Antibody Fv designs against an Aureispira S24/S26 family peptidase

The surface covered by the starting Fv, on an S24/S26 family peptidase from Aureispira, consisted of an acidic loop with an exposed proline and phenylalanine, a second, mostly polar loop, and a strand near the C-terminus. All structures here were computed, and every statement about binding came from a prediction rather than a measurement.

Target sequence: MNNLAFYIQGNSMAPTISNGDMVICRELEPFESIEENELYAIITTSGIVMVKRIQKVRRNGNSQIIQLKLADDNQPEKSAFKIPTCNIRTLLKVEEKLTATA

Starting Fv: VH: EVQLVESGGGVVQPGRSLRLSCAASGFTVNDYGMHWVRQAPGKGPEWVAVIASGRGDTHSADSVKGRFTISRDNSFNTLYLQMNSLGPEDTAVYYCARKLSNINLNFFSTPFDFWGQGTLVTVSS VL: QSVLTQPPSVSGAPGQRVTISCTGSSSNISTVNPVHWYQQLPGRAPKLLIFDYSKRLSGVPDRFSGSKSGTSASLAITGLQTEDEAYYYCQSWDSSLNAYVFGGGTKVTVL

Here is the predicted structure of the unmutated complex.
Amino acid sequence: MNNLAFYIQGNSMAPTISNGDMVICRELEPFESIEENELYAIITTSGIVMVKRIQKVRRNGNSQIIQLKLADDNQPEKSAFKIPTCNIRTLLKVEEKLTATA
Amino acid sequence: EVQLVESGGGVVQPGRSLRLSCAASGFTVNDYGMHWVRQAPGKGPEWVAVIASGRGDTHSADSVKGRFTISRDNSFNTLYLQMNSLGPEDTAVYYCARKLSNINLNFFSTPFDFWGQGTLVTVSS
Amino acid sequence: QSVLTQPPSVSGAPGQRVTISCTGSSSNISTVNPVHWYQQLPGRAPKLLIFDYSKRLSGVPDRFSGSKSGTSASLAITGLQTEDEAYYYCQSWDSSLNAYVFGGGTKVTVL
């Protein structure tokens, strides 16, 4: 798979990512650490695509990731929600942002 | 068309080194998790090492850790395996393999969708 | 011993159904650690057939199917054909070993 690019609509991740910006993402291998307080693109099993900050990673007794706590940068406390990993189709690391031009 | 072509195998004495190459075409190796998987005669495959897309973080099987190093050269679209301190237990066909993109897969799905035809490494005295 | 356990062989006549089991543990067969299946013809590299337990790779005939039950996975071949004679391997990620793991393989013989 090639790097993936997503155009961002709305300001949920402001000021980090603004409406009209593009994010460039890469796939992860399972040996890689999921970095708390970093940006990820999440594609749900229902096909919803979102860019969020991972606040917490929850693991079971086998070190498997079973849940992520996600948040919007514009309201990190109020927007926080948990998603079980069985509802995630794809998790991608946000590598860079391309700012919208006029 | 995706192709993976391994080279560099041969017969070596125990304690020696070899460097394997895997020339890739039809895709960019930097965009994928790339792996070495080996298969000893009469046995199932054994995963050896991975280099992740992008930053190129690496991880290897405990059986080869400290002796084998996976790397890539993006300008030549080529994957390498440096194998040091070889022993008879390293005798196998070595395949390079591409991880299937997980854009449409479950969260930690790890299948290998393309394999080369392999290069034989024989370690014998 | 392989981390994932497969029977060494199974056999069937043309047109019959065979199944291949792959038995593991919660660290390597789970909702988050799905099983994939490969066919290896003599003298050839393995070829991906089924991924994520049950999804067929494009071009794989629908007589190949996969399923999961607990910490086991199964590959089924219906309408067995002579070209299906091969070795079949299961594979997953093992979270406790921090490693990719394969089964020891199952030879399918067409009688």
């Amino acid at each position: 798979m090639n790097n993936l690019a997503f155009y961002i609509q709305g300001n949920s991740m402001a000021p980090t990512i603004s409406n009209g910006d593009m994010v460039i993402c890469r796939e992860l291998e399972p040996f890689e650490s999921i970095e708390e307080n970093e940006l990820y693109a999440i594609i749900t099993t229902s096909g919803i695509v979102m860019v969020k900050r991972i606040q917490k990673v929850r693991r079971n007794g086998n070190s498997q990731i079973i849940q992520l706590k996600l948040a919007d940068d514009n309201q990190p406390e109020k927007s926080a929600f948990k998603i079980p990993t069985c509802n995630i189709r794809t998790l991608l690391k946000v590598e860079e942002k391309l700012t919208a031009t006029a | 068309e995706v192709q993976l072509v391994e080279s560099g195998g041969g017969v070596v004495q125990p304690g020696r080194s070899l460097r394997l190459s895997c020339a890739a075409s039809g895709f960019t190796v930097n965009d994928y998790g790339m792996h070495w998987v080996r298969q000893a005669p009469g046995k199932g495959p054994e995963w050896v090492a991975v280099i992740a897309s992008g930053r190129g973080d690496t991880h290897s099987a405990d059986s080869v850790k400290g002796r084998f190093t996976i790397s890539r050269d993006n300008s030549f679209n080529t994957l390498y395996l440096q194998m040091n301190s070889l022993g008879p237990e390293d005798t196998a066909v070595y395949y390079c393999a591409r991880k299937l993109s997980n854009i449409n897969l479950n969260f930690f799905s790890t299948p290998f969708d393309f394999w080369g035809q392999g290069t034989l490494v024989t370690v014998s005295s | 011993q392989s981390v994932l356990t497969q029977p060494p062989s199974v056999s069937g006549a043309p047109g019959q159904r065979v199944t291949i089991s792959c038995t593991g543990s919660s660290s390597n067969i789970s909702t988050v650690n799905p099983v994939h299946w490969y066919q290896q013809l003599p003298g050839r590299a393995p070829k991906l057939l089924i991924f994520d337990y049950s999804k067929r790779l494009s071009g794989v005939p629908d007589r190949f199917s996969g399923s999961k039950s607990g910490t086991s996975a199964s590959l089924a071949i219906t309408g067995l054909q002579t070209e299906d004679e091969a070795y079949y391997y299961c594979q997953s990620w093992d979270s406790s070993l921090n490693a990719y793991v394969f089964g020891g393989g199952t030879k399918v013989t067409v009688l």

Numbering runs sequentially along each chain, with no antibody scheme. Fv residues are marked heavy or light, and unmarked residues belong to the target. Each step applied one or two swaps to the best design so far, called the parent.

1. Predicted affinity after heavy S53→Y and heavy I103→P: reduced. Heavy S53 in CDR-H2 had hydrogen-bonded to the E27 backbone, while heavy I103 in CDR-H3 had rested against L4 and I43 and bonded through its backbone to T90. The variant could not be placed reliably. Proline lacks a backbone NH and may have disturbed the T90 bond, but either swap could have been responsible.

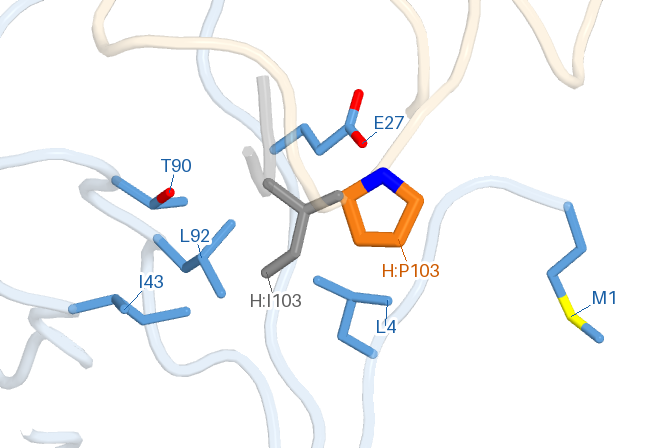
Heavy I103→P near L4, I43 and T90, with the old side chain in gray, the new one in orange and target residues in blue. The close-ups each come from a single predicted structure, whose polar contacts are dashed; only those that persist from model to model count as bonds in the text.

2. The variant with heavy K99→R and light L57→P showed essentially unchanged predicted binding. Arginine at this CDR-H3 position kept lysine's salt bridge to E29 but not its hydrogen bond to the L28 backbone. Light position 57, in CDR-L2, made no stable contact either way. Heavy T110 left P30, and light N33 lost its bond to Q64. Keeping the charge pair may have mattered more than these losses.

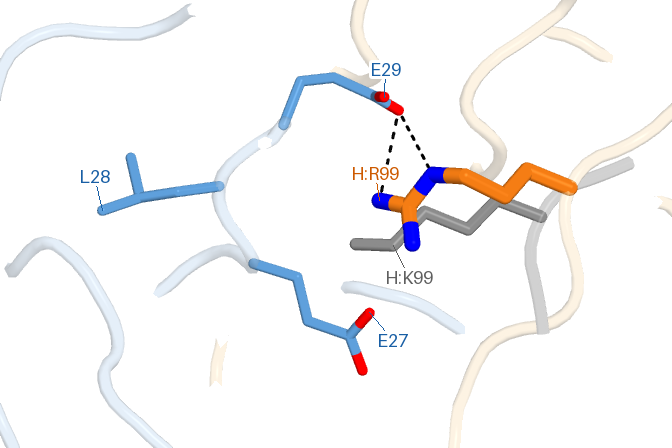
Heavy K99→R beside E27, L28 and E29.

3. Taken together, heavy F108→S and light S30→G appeared to disfavor binding in the model. Heavy F108 in CDR-H3 had lain against P30, and light S30 in CDR-L1 had hydrogen-bonded to Q64. No dependable pose emerged. The pair removed both a nonpolar ring and a bonding hydroxyl, and their costs could not be separated.

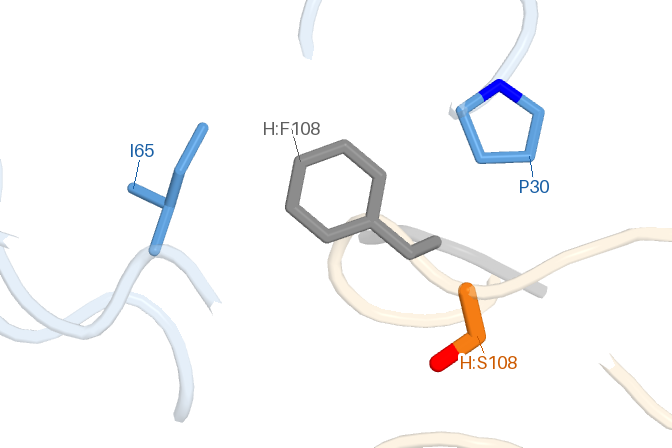
Heavy F108→S near P30 and I65.

4. Per the model, heavy H35→D probably lowered affinity, and by a large margin. The histidine in CDR-H1 had only grazed E29, and the variant had no trustworthy placement. Aspartate would put one carboxylate beside another, so charge repulsion was the likely cause.

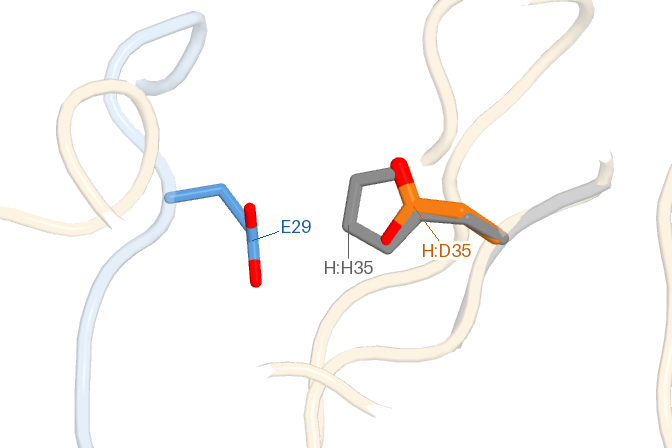
Heavy H35→D near E29, overlaid on the parent's pose.

5. Predicted affinity after heavy I103→Q: about the same. Glutamine kept the L4 contact and the backbone bond to T90 but left I43. Heavy N104 gained a hydrogen bond to R89, and light V32 reached C86. Tolerance of a polar side chain suggested that the backbone mattered more here than isoleucine's hydrophobicity.

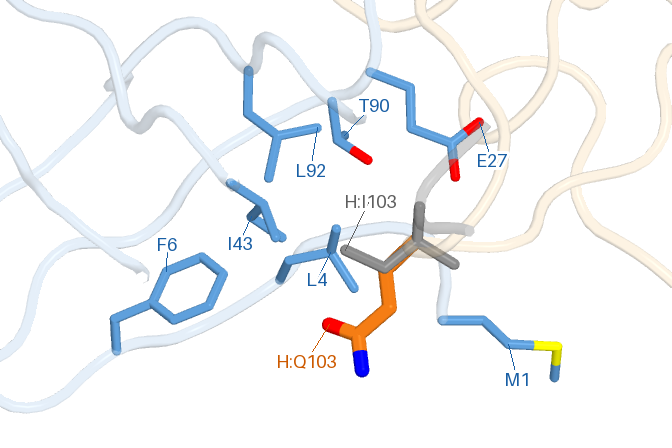
Heavy I103→Q among L4, I43 and T90.

6. The heavy Y32→I variant showed improved predicted binding and became the parent. In CDR-H1, tyrosine had brushed N2, and isoleucine touched E27 just as lightly, so direct contact did not explain the gain. Elsewhere, heavy H35 formed a hydrogen bond to E29, heavy N104 bonded to R89 and heavy A52 met E32, while heavy T110 left P30. The smaller side chain may have let neighboring loops settle differently.

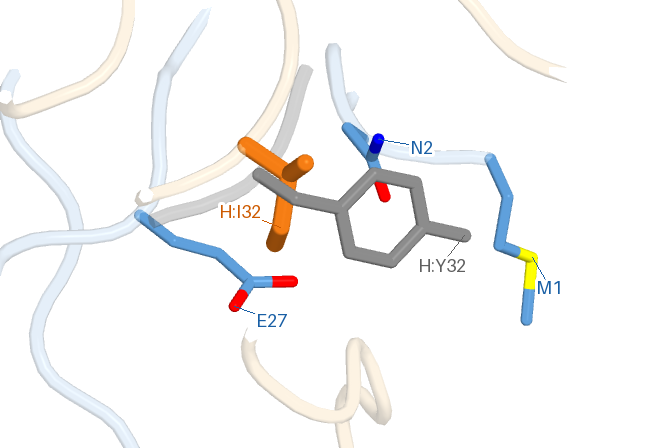
Heavy Y32→I near M1, N2 and E27.

7. As a pair, heavy A52→D and heavy F108→W appeared to disfavor predicted binding strongly. Heavy A52 in CDR-H2 had sat against F31 and E32, and heavy F108 against P30 and I65. The model found no convincing arrangement for the variant. Aspartate may have repelled E32, or tryptophan may have been too large for the space phenylalanine had filled.

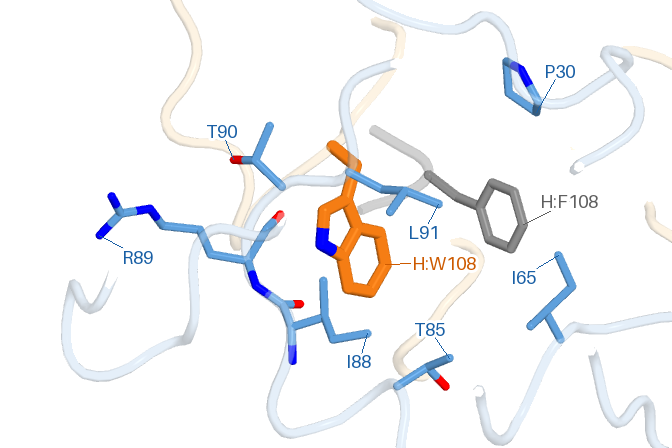
Heavy F108→W near P30, I65 and L91, overlaid on the parent's pose.

8. Per the model, heavy G33→K with light N98→W probably lowered affinity sharply. Heavy G33 in CDR-H1 had been at the edge of E29, and light N98 in CDR-L3 at the edge of F31. The variant's position was uncertain. Lysine near glutamate and tryptophan near phenylalanine were chemically plausible matches, but both added bulk for which there may have been no room.

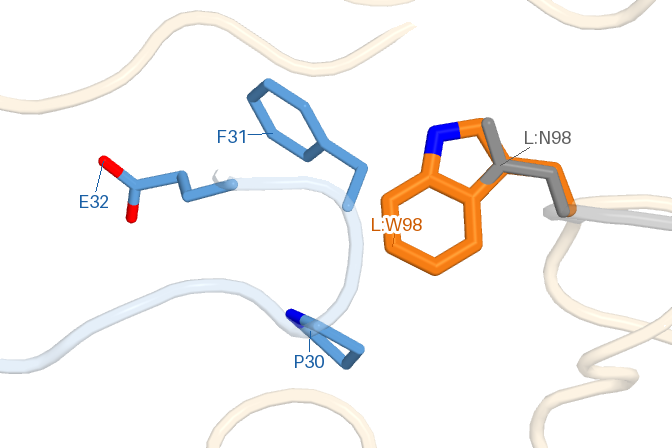
Light N98→W near P30, F31 and E32, overlaid on the parent's pose.

9. Predicted affinity after heavy S53→Y and heavy S101→H: greatly reduced. Both new residues kept the serines' hydrogen bonds to E27. The tyrosine also lay against N2, R26 and E27, and the histidine, in CDR-H3, against N2. However, heavy H35 and heavy V50 lost their contacts with E29, and heavy A52 left E32. The rings may have gained peripheral contact by displacing the Fv from the acidic loop.

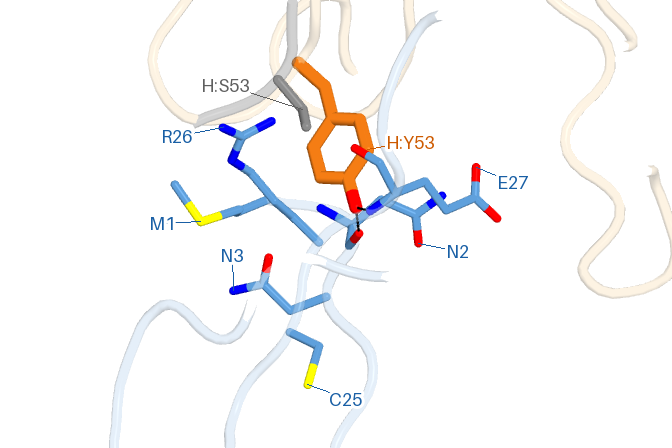
Heavy S53→Y beside N2, R26 and E27.

10. The variant with heavy I32→P and heavy S53→F showed reduced predicted binding. Proline skimmed N2 instead of E27, and phenylalanine traded the bond to the E27 backbone for contact with N3 and R26. Heavy T110 regained P30, but heavy I103 lost a backbone bond to R89 and heavy F108 left I65. A ring at heavy position 53 had again accompanied a loss, though never as the only swap.

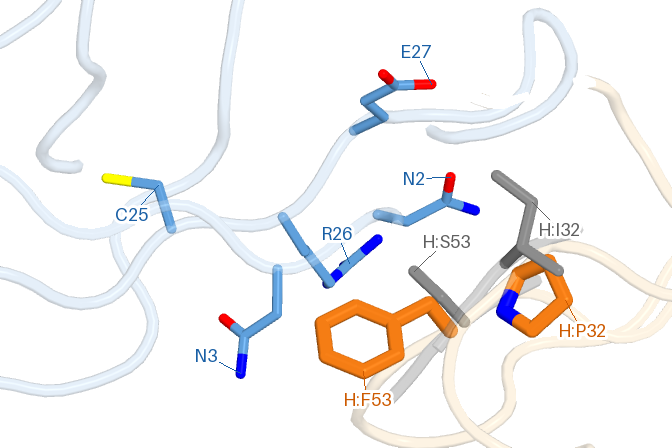
Heavy S53→F and heavy I32→P near N2, N3, R26 and E27.

11. Taken together, heavy K99→R and heavy N102→G appeared to favor predicted binding, and both were carried forward. In this parent, lysine had formed salt bridges with E27 and E29. Arginine kept the E29 bridge and the bond to the L28 backbone, and lay against E27. Heavy N102 had scarcely reached E27, whereas glycine bonded to it through the backbone. Heavy T110 gained P30, while the bonds from heavy H35 to E29 and light S30 to Q64 disappeared. Glycine's flexibility may have helped CDR-H3 fit. Arginine had brought no evident gain in step 2, but the parent and the accompanying swap differed, so credit stayed with the pair.

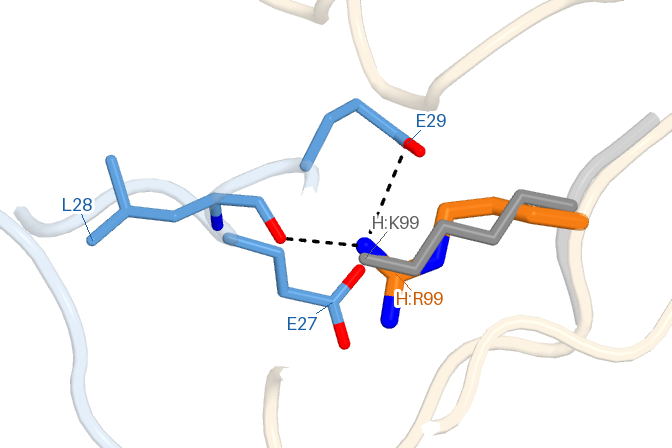
Heavy K99→R beside E27, L28 and E29.

12. Per the model, heavy D57→R with light W93→P probably lowered affinity a great deal. Heavy D57 in CDR-H2 had touched F31 while sitting close to the like-charged E32, yet arginine formed no salt bridge or other lasting contact. Light W93 in CDR-L3 had covered P30 and F31, and proline reached only F31. Heavy V50 and heavy A52 also left F31, and heavy S53 lost its E27 bond. New contacts from light S95 to N62 and light Y100 to F31 apparently did not compensate for the looser enclosure of this hydrophobic patch.

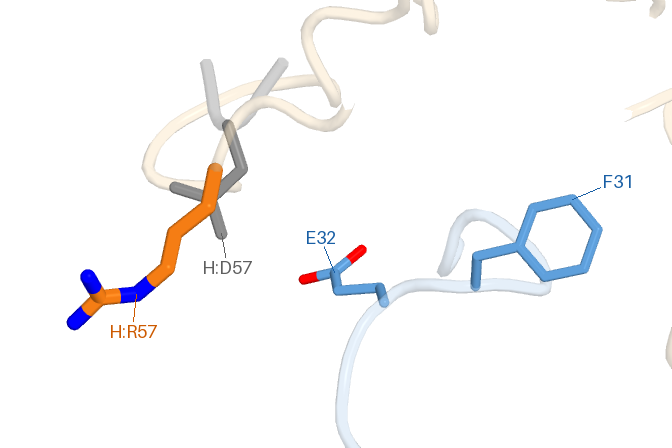
Heavy D57→R near F31 and E32.

13. Predicted affinity after heavy L105→I and light Y100→D: greatly reduced. Heavy L105 in CDR-H3 had bonded to T90 through its backbone. Light Y100 in CDR-L3 had hydrogen-bonded to E29 and leaned against P30. No credible pose resulted. Aspartate removed the ring and put negative charge near E29, making it the likelier cause, although isoleucine's branching could also have strained the loop.

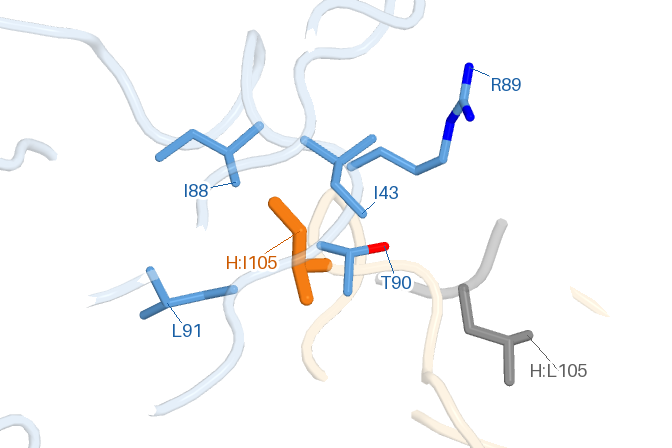
Heavy L105→I near R89, T90 and L91, overlaid on the parent's pose.

14. The variant with heavy S53→D and light Y100→L showed much weaker predicted binding. Its placement was unresolved. Aspartate brought negative charge to a position that had bonded to the E27 backbone, and leucine, although nonpolar, could not replace tyrosine's hydrogen bond to E29. Either could have accounted for the drop.

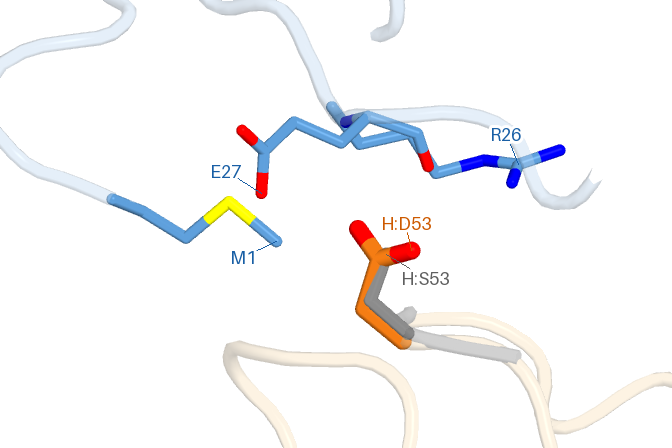
Heavy S53→D near R26 and E27, overlaid on the parent's pose.

15. In combination, heavy H35→K and light L57→H appeared to favor predicted binding, giving a new parent. Lysine turned a marginal contact with E29 into a salt bridge, while light position 57 still had no stable target contact. The charge pair was the probable source of the gain and fitted the opposite result with aspartate in step 4, though lysine was not tested alone.

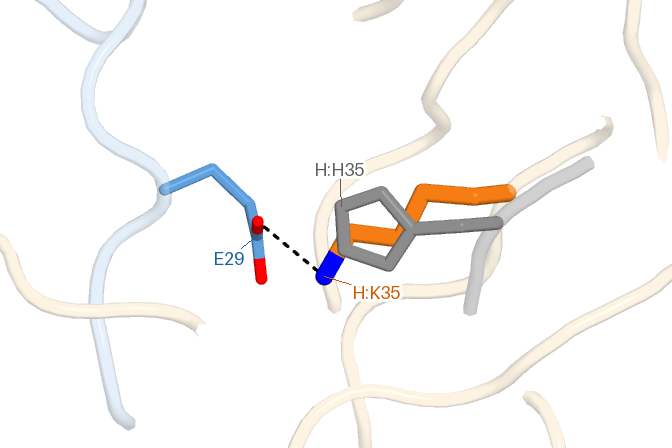
Heavy H35→K beside E29.

16. Per the model, light Y100→Q probably lowered affinity severely. Tyrosine had bonded to E29 and lain against P30, and without it the Fv had no reliable pose. Glutamine can donate hydrogen bonds but lacks tyrosine's ring and reach. Together with steps 13 and 14, this single swap suggested that the site needed a ring and a donor in the same side chain.

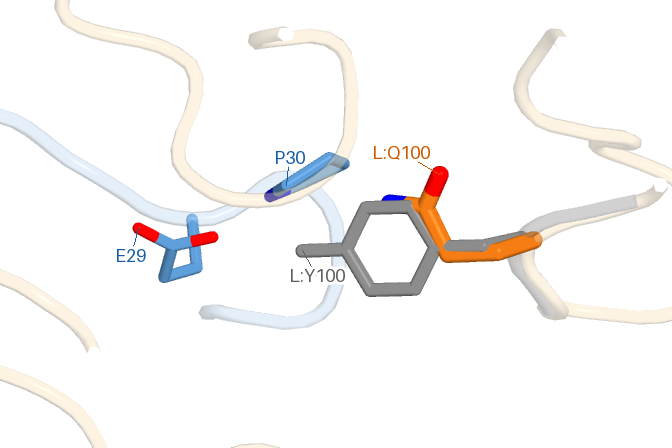
Light Y100→Q near E29 and P30, overlaid on the parent's pose.

The best design came from step 15 and carried heavy Y32→I, heavy H35→K, heavy K99→R, heavy N102→G and light L57→H. It was predicted to bind far better than the starting Fv, with moderate confidence in the modelled interface.

Final Fv: VH: EVQLVESGGGVVQPGRSLRLSCAASGFTVNDIGMKWVRQAPGKGPEWVAVIASGRGDTHSADSVKGRFTISRDNSFNTLYLQMNSLGPEDTAVYYCARRLSGINLNFFSTPFDFWGQGTLVTVSS VL: QSVLTQPPSVSGAPGQRVTISCTGSSSNISTVNPVHWYQQLPGRAPKLLIFDYSKRHSGVPDRFSGSKSGTSASLAITGLQTEDEAYYYCQSWDSSLNAYVFGGGTKVTVL

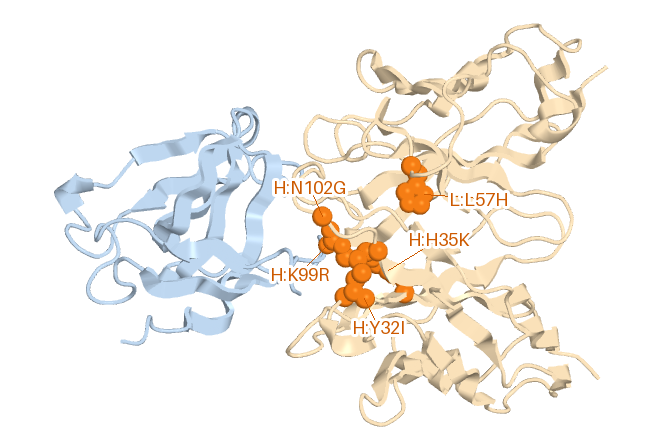
The final complex, with the target in pale blue, the Fv in pale orange and side chains that differ from the start as orange spheres.

The predictions favored positive charge and hydrogen-bond donors around the acidic loop. In the final model, heavy K35 and heavy R99 paired with E29, heavy R99 also paired with E27, and heavy S101 and the heavy G102 backbone bonded to E27. P30 and F31 were best served by aromatic and small nonpolar side chains: light W93, light Y100, heavy F108, heavy V50 and heavy A52. Light Y100, which also bonded to E29, had the clearest case for being left alone. CDR-H3 held the R89–L91 strand through backbone bonds from heavy I103, heavy L105 and heavy F107, and CDR-L1 offered small polar side chains to N62 and Q64.

The predictions disfavored acid near E29 and loss of the tyrosine at light position 100. Evidence from paired swaps also argued against new acids near E27 or E32, added bulk at heavy positions 33, 53 and 101, and changes to the rings covering P30. Positive charge near the acidic loop was no guarantee, and accompanied predicted gains only where the side chain reached a carboxylate.